A tyrosine on one of the target's helices sits amid a stretch of hydrophobic side chains and glycines, with charged residues close by. The target is a lysozyme inhibitor LprI N-terminal domain-containing protein from Kangiella, possibly just one domain of it, and the binder was an 85-residue minibinder. Every structure and outcome here was computed, and no affinity was measured.

Target sequence: MNLTKKAFIIIVLTLTAPLAAEANTDYELFIKKDLEKLVGTAQLYKEFKNSSCGELLDKDFPNLVKKIHTSLREIETEVKPQYPKVWQEVTAENSKMNKQAEKWISQRIEKLPSLSSNQDFGCGVIFGELLSFGYRFERDRVSLMINLRKASENQSESLVK

Starting binder: DDDDDFFDDDDDDDDELKKELAALWGSLIGKGGGNSESILEEVMDFFSELSKFEQDDNYDEKAEKQRKKLREFLSSQLEEFLENS

Predicted starting complex, target first:
């Protein structure tokens, strides 16, 4: 392994990094977009729970709701101290995410009679789609944590100088 | 600026996963499947495996492997369900 070339590449990349103010702005936008996806997924589950299909979450899948809430509390402890305005904006009740989550659920609930005469089947289909967003939730949570660490490292370097 | 669909921006691989989960859960709940909670638990375990790769330089490759394993699991569960119905 050529350690000299790897060390040079790392140094060149760090030296050509954007200005701290511009890089900090880029990380804030990435963090906001990741957070929006996470909060949006949690809101989908809340809207589903409040729908005519909601008994599925109370009856068959109660641990799923608990896991989502636990994940969001952990995310809050990481985001809110560093980006309090982003947190407030994304988690606001009238946020863009909450409106779109309500629309997504209501559109699917309105289609239940056309989807199947068996309402339990239709509710299961919607829930299965929600589970796919649960996969994305974990992927986007990992992305968020990576971006938070990089933003924190970049800010610490700026303060030392 | 009508690009407000946070939940409909799927690539082909994520769309396939969504369809497989929807088909499986529609069938499980529609017929009163007694094992839906245990299958959900395994699905959640696949999701949790992604957290193990958070610090891994090969995150994207390992996450893709997990998605493929999940899809194989879902396919086997759907086949088993159809075979018994």
């Amino acid at each position: 392994m050529n350690l000299t070339k790897k060390a040079f590449i790392i140094i060149v990349l760090t030296l050509t990094a954007p200005l701290a103010a511009e890089a900090n702005t880029d990380y804030e936008l990435f963090i906001k977009k990741d957070l929006e996806k996470l909060v949006g997924t949690a809101q989908l589950y809340k809207e589903f729970k409040n729908s005519s299909c909601g008994e599925l979450l109370d009856k068959d899948f109660p641990n799923l709701v608990k896991k989502i809430h636990t994940s969001l509390r952990e995310i809050e402890t990481e985001v809110k101290p560093q980006y309090p305005k982003v947190w407030q904006e994304v988690t606001a009740e009238n946020s863009k995410m909450n409106k779109q989550a309500e629309k997504w659920i209501s559109q699917r609930i309105e289609k239940l009679p056309s989807l199947s005469s068996n309402q339990d089947f239709g509710c299961g289909v919607i829930f299965g789609e929600l589970l796919s967003f649960g996969y994305r939730f974990e992927r986007d949570r990992v992305s968020l944590m990576i971006n938070l660490r990089k933003a924190s490292e970049n800010q610490s370097e700026s303060l030392v100088k | 600026d009508d690009d407000d669909d946070f939940f409909d921006d799927d690539d082909d691989d994520d769309d396939e996963l969504k369809k497989e989960l929807a088909a499986l859960w529609g069938s499980l709940i529609g017929k009163g499947g007694g094992n839906s909670e245990s299958i959900l638990e395994e699905v959640m375990d696949f999701f949790s495996e992604l957290s193990k790769f958070e610090q891994d330089d090969n995150y994207d490759e390992k996450a893709e492997k997990q998605r493929k394993k999940l899809r194989e699991f879902l396919s086997s569960q759907l086949e088993e369900f159809l075979e018994n119905s």

That tyrosine is target Tyr135. In the starting model, three binder helices gathered around it, while the binder's acidic N-terminal loop reached toward target Trp104. Each variant was made by mutating the current lead, meaning the best binder so far, and was compared with it.

## Variant 1: the loop and all three helices

The F6T/I29W/S48G/Y59V variant looked like a worse binder than the starting design in the prediction. In helix 1, binder Trp29 reached further than isoleucine had, adding target Phe48, Leu57 and Phe127, and binder Thr6 hydrogen-bonded to target Gln100. However, binder Val59 lost the tyrosine's packing on target Val142, and binder Ser51 lost its hydrogen bonds. Position 48 had no steady contact either way, though glycine can destabilize a helix. The blame could not be assigned to one mutation.

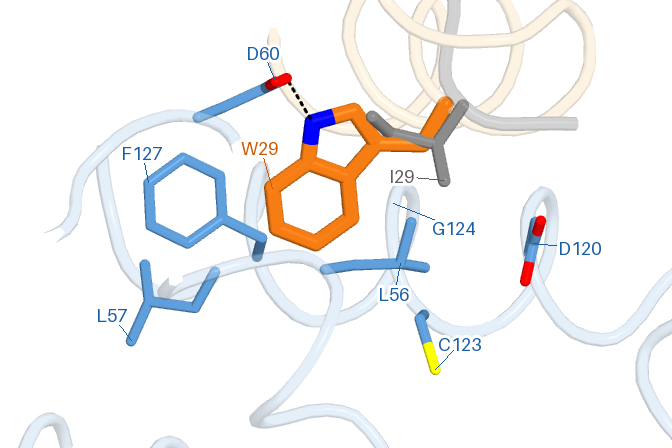
I29W near target Leu56, Leu57 and Phe127, with the old side chain gray, the new one orange and target residues blue. In every panel, a dashed line is a polar contact in that particular model; only those that persist from model to model count as bonds in the text.

## Variant 2: positions 4 and 22

With D4Y/A22H, binding was expected to fall sharply, and no reliable bound arrangement emerged. Binder Asp4 had only grazed target Gln100, whereas Ala22 in helix 1 had rested against target Val125. A histidine may be too bulky for that spot, although this is only an inference.

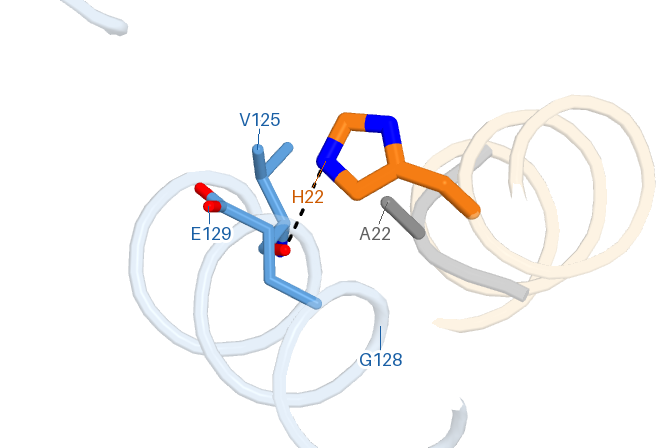
A22H beside target Val125, Gly128 and Glu129.

## Variant 3: around the target tyrosine

The modeled complex suggested that D10Q/L17F/L50E/R67Q greatly loosened binding. Binder Gln10 gave up the aspartate's salt bridge to target Arg136. Binder Phe17 and Gln67 still touched target Tyr135, and Glu50 hydrogen-bonded to it, but Glu50 lacked the leucine's packing on target Glu138 and Arg139. Putting a carboxylate near that glutamate may have been costly.

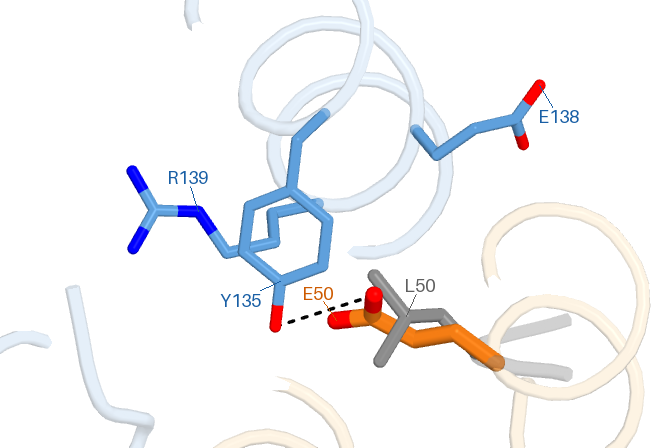
L50E among target Tyr135, Glu138 and Arg139.

## Variant 4: positions 27 and 40

The S27E/L40R variant was predicted to be a far worse binder than the current lead. Binder position 27 only brushed target Phe121, before and after. In helix 2, binder Leu40 had packed on target Phe61 and Leu131; arginine kept Phe61 but exchanged Leu131 for a salt bridge to target Asp60. The ion pair probably did not repay the cost of bringing charge into a greasy patch.

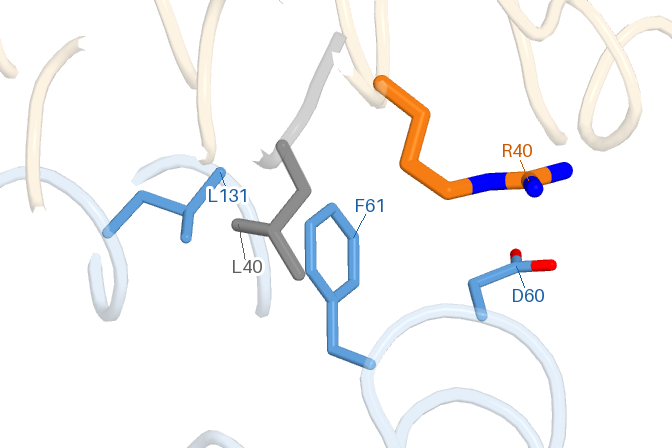
L40R with target Asp60, Phe61 and Leu131.

## Variant 5: positions 10 and 18

After D10E/K18A, binding was expected to stay about level. Binder Glu10 lost the salt bridge to target Arg136, but binder Asp9 took it over, so the acidic loop seemed to have charges to spare. Binder Ala18 kept only a faint touch where lysine had packed on target Glu129 and Ser132, suggesting that the long side chain was dispensable.

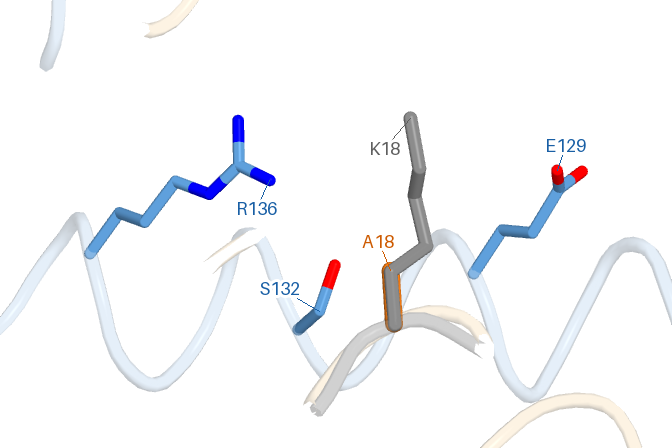
K18A near target Glu129, Ser132 and Arg136.

## Variant 6: positions 10, 18, 47 and 67

Modeling indicated that D10E/K18Y/F47M/R67V weakened binding severely, leaving no trustworthy pose. Binder Phe47 had lain against target Leu131, Gly134 and Tyr135, and binder Arg67 against that same tyrosine. Since D10E had just been tolerated, suspicion fell on the altered packing at these positions or the new ring at binder position 18.

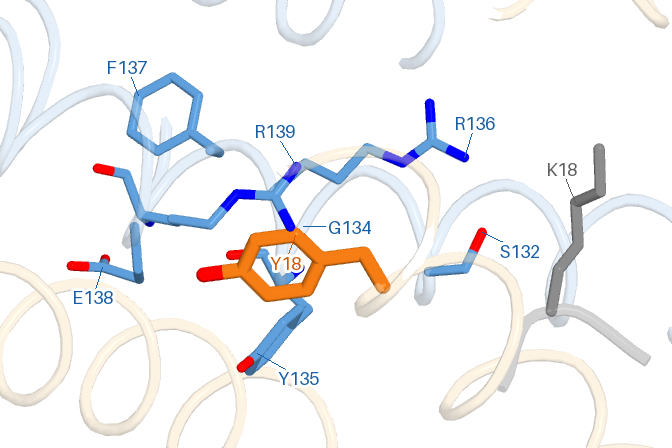
K18Y near target Ser132, Tyr135 and Arg136, with the variant laid onto the earlier design's pose.

## Variant 7: positions 22 and 59

The A22N/Y59W variant came out as a much poorer predicted binder. Binder Asn22 kept target Val125 and hydrogen-bonded to the backbone of target Glu129, while Trp59 in helix 3 spread from target Val142 to Arg139 and Ile146. Binder Glu54 lost target Met145, but the contacts mostly grew and did not explain the drop. Crowding at position 22 was one possibility.

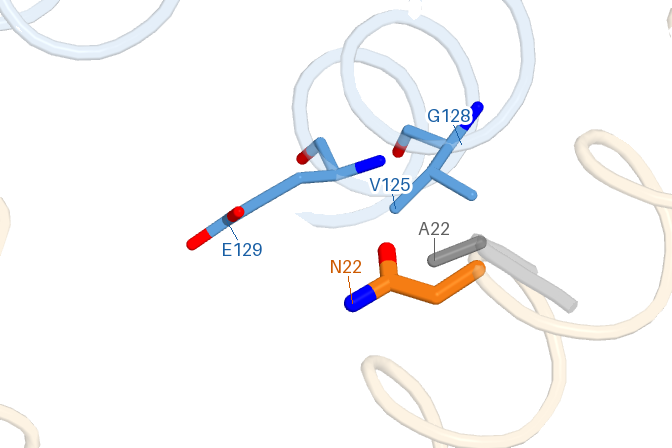
A22N beside target Val125, Gly128 and Glu129.

## Variant 8: helix 1

For A22W/I29N, binding was expected to decrease steeply, and the binder found no convincing placement. Binder Ile29 had nestled among target Leu56, Phe61 and Gly124, a nonpolar setting that offers an amide little. Tryptophan also made a very large replacement for binder Ala22 against target Val125. Either could have been enough.

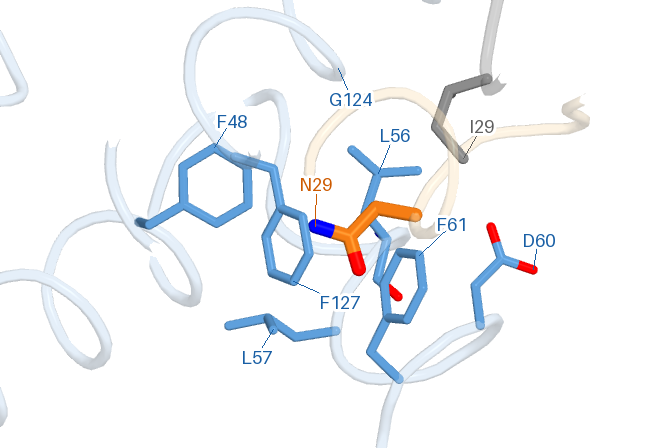
I29N near target Leu56, Phe61 and Phe127, with the variant laid onto the earlier design's pose.

## Variant 9: positions 29 and 47

The modeled complex suggested that I29F/F47I tightened binding. Binder Phe29 kept target Leu56 and Gly124 and traded Phe61 for Cys123 and Phe127, plausibly filling this hydrophobic hollow better. Binder Ile47 stayed on target Gly134 and Tyr135 while shifting from Leu131 to Glu138. Binder Ser51 lost its hydrogen bonds to target Glu138 and Arg141, so these were apparently not essential. The pair was carried forward as the current lead.

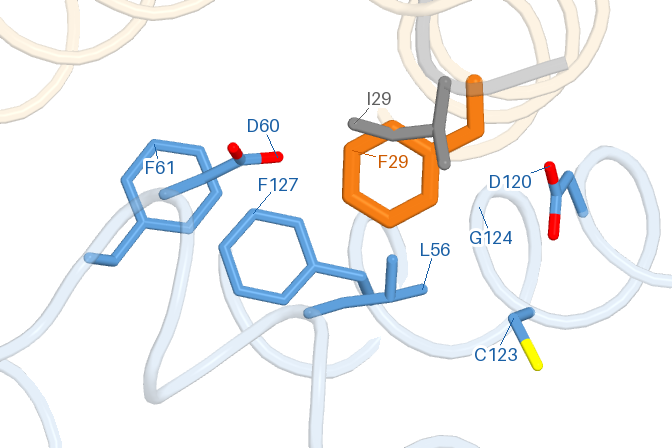
I29F among target Leu56, Cys123, Gly124 and Phe127.

## Variant 10: positions 21 and 47

The L21T/I47L variant looked far worse than the current lead in the model, with no dependable pose. Binder Leu21 had covered target Gly128, Leu131 and Ser132. Glycine leaves a dip in a helix surface, which a shorter, polar threonine would probably fill poorly. The change of branching at binder position 47, against target Tyr135, may also have mattered.

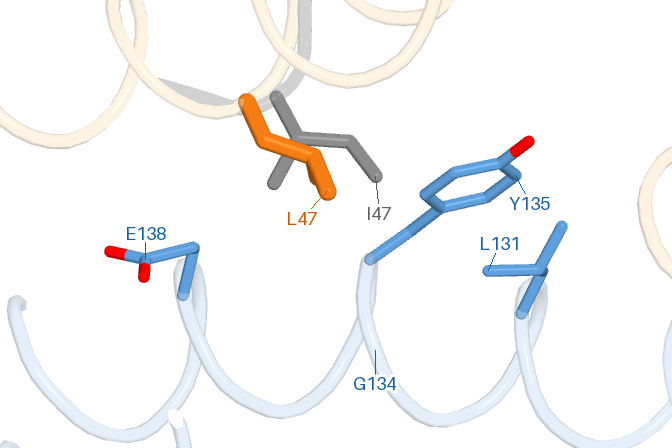
I47L near target Leu131, Gly134, Tyr135 and Glu138.

## Variant 11: positions 30 and 47

With G30Y/I47K, expected binding dropped a long way. Binder Tyr30 packed on target Asn118 and Phe121, but the glycine's backbone hydrogen bond to Asn118 was gone. Binder Lys47 lost target Tyr135 and formed no salt bridge with Glu138, despite touching it. New contacts elsewhere, including binder Leu70 on target Tyr135, evidently did not compensate.

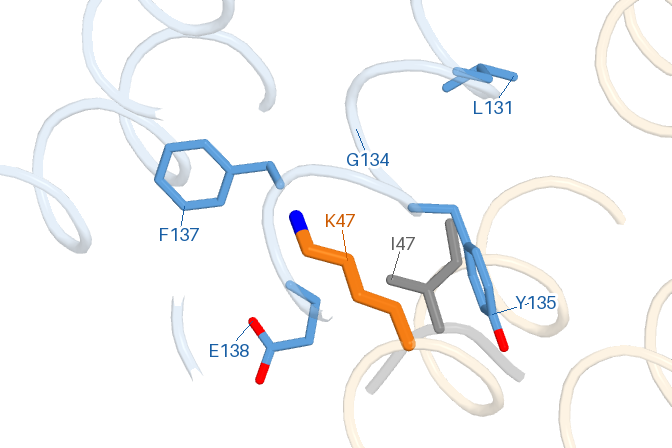
I47K with target Gly134, Tyr135 and Glu138.

## Variant 12: positions 4 and 36

Modeling suggested that D4L/S36V strengthened binding, and this variant became the current lead. The contacts did not explain why. Binder Asp4 had only skimmed target Gln100, Leu4 made no lasting contact, and neither serine nor valine at binder position 36 held one at this stage.

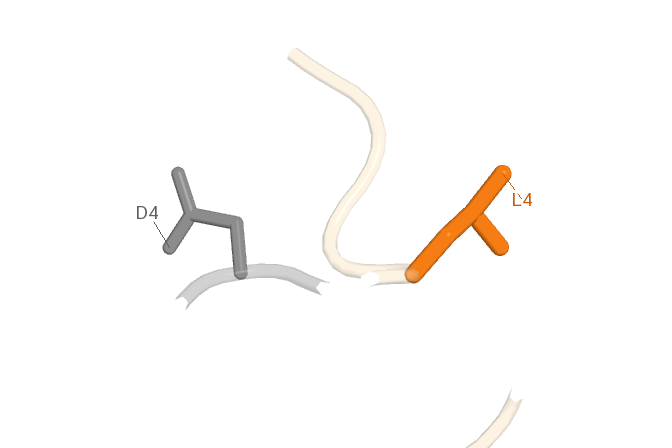
D4L with the old binder laid onto the new pose and no target residue close enough to draw.

## Variant 13: positions 9, 14, 17 and 54

The D9K/D14S/L17I/E54I variant was predicted to bind far less well. Binder Ser14 and Ile54 gave up salt bridges to target Arg139 and Arg149, respectively, although binder Asp11 picked up Arg139. Binder Lys9 brought positive charge near target Arg136, and Ile17 lost the leucine's contact with target Tyr135. Stripping acids from an arginine-rich surface probably contributed.

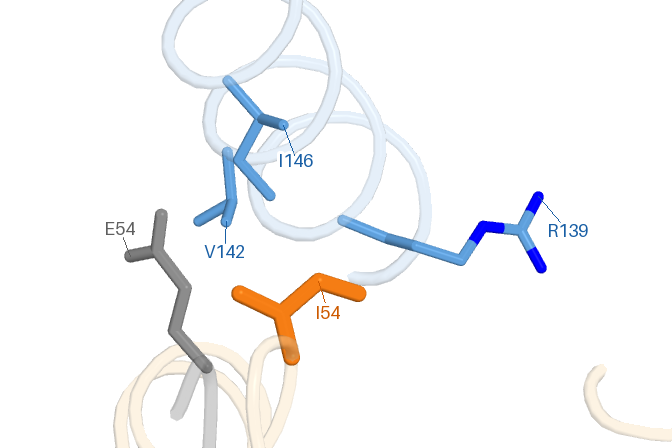
E54I near target Arg139, Val142 and Ile146, with the old binder laid onto the new pose.

## Variant 14: the loop and positions 25 and 40

Once D5S/D10E/W25F/L40Y was introduced, binding was expected to increase. Binder Phe25 kept the tryptophan's contacts with target Phe127 and Leu131, moving from Gly124 to Gly128. Binder Tyr40 added target Phe61 to the leucine's Leu64, Phe127 and Leu131, extending an aromatic cluster.

In the loop, binder Ser5 made a backbone hydrogen bond to target Gln100, and Leu4 now packed on target Trp104. Binder Glu10 swapped target Arg136 for salt bridges to Lys37 and Arg139, though it sat near the like-charged Asp140. No mutation could be credited alone, and all four went into the current lead.

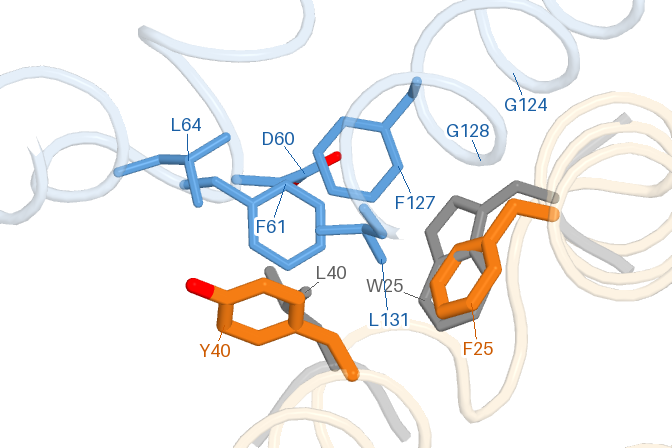
W25F and L40Y among target Phe61, Leu64, Phe127 and Leu131.

## Variant 15: positions 7 and 47

The modeled complex pointed to much looser binding with F7L/I47L. Binder Phe7 had filled a pocket lined by target Gly40, Leu44, Gln100, Ala101, Trp104 and Phe133. Leucine reached only Leu44 and Trp104, and binder Leu4 and Ser5 lost contacts too, suggesting that the ring anchored the loop. Binder Leu47 also lost target Glu138, so the cost may have been shared.

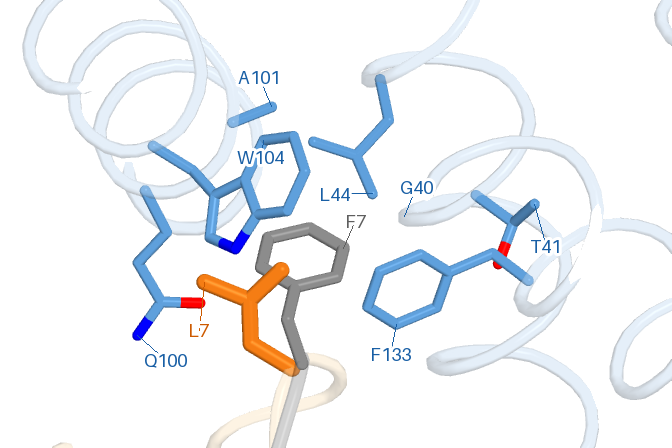
F7L among target Leu44, Ala101, Trp104 and Phe133.

## Variant 16: positions 3 and 50

The D3G/L50W variant looked like a worse binder than the current lead in the prediction. Binder Trp50 kept the leucine's contacts around target Tyr135 and added Val142. Binder Gly3, however, lost the aspartate's salt bridge to target Lys103, and the backbone hydrogen bonds from binder positions 3 and 6 to target Gln100 disappeared. A floppier loop may have outweighed the added packing.

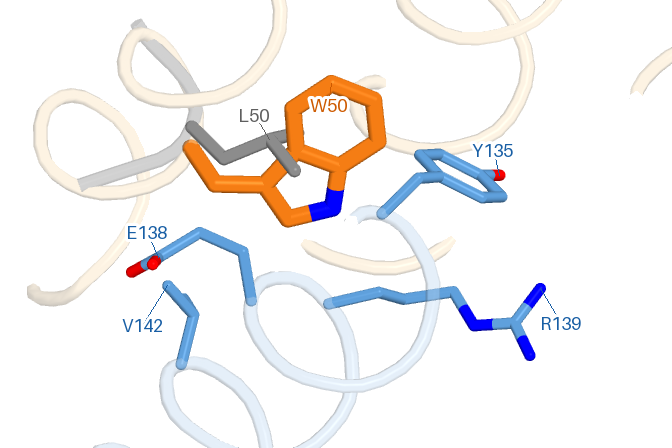
L50W with target Tyr135, Glu138, Arg139 and Val142.

## What this target wants

The best design was variant 14, carrying D4L/D5S/D10E/W25F/I29F/S36V/L40Y/F47I. Its interface was modeled with confidence, and its predicted binding was far better than the start's.

Final binder: DDDLSFFDDEDDDDDELKKELAALFGSLFGKGGGNVESIYEEVMDFISELSKFEQDDNYDEKAEKQRKKLREFLSSQLEEFLENS

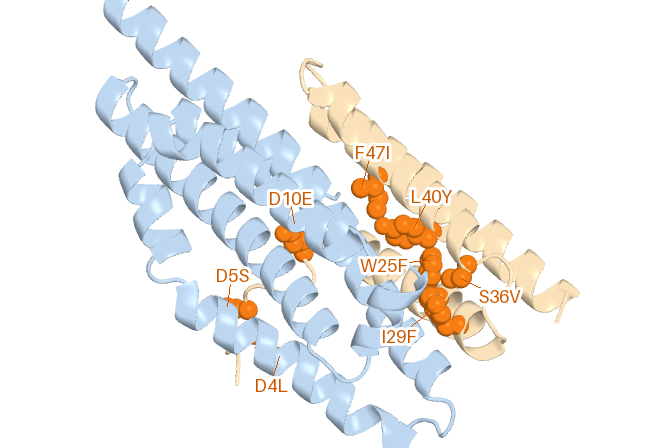
The whole final complex, with the target pale blue, the binder pale orange and side chains that differ from the start as orange spheres.

Because mutations always came in groups, preferences at single positions are inferences. The predictions favor aromatic rings at binder positions 25, 29 and 40, around target Phe61, Phe127 and Leu131, with Leu21 alongside, a small Ala22 against target Val125, and Gly30 at target Asn118. Around target Tyr135, they favor medium-sized hydrophobic side chains: binder Leu17, Ile47 and Leu50.

In the loop, they favor binder Phe7 in the pocket by target Trp104, backbone hydrogen bonds to target Gln100, and acids facing target Lys103, Arg136 and Arg139, with some freedom in which acid pairs up.

The predictions argue against enlarging binder position 22, shrinking position 7, or putting polar or charged side chains at positions 21, 29, 40, 47 and 50, even when they bring a new hydrogen bond or salt bridge.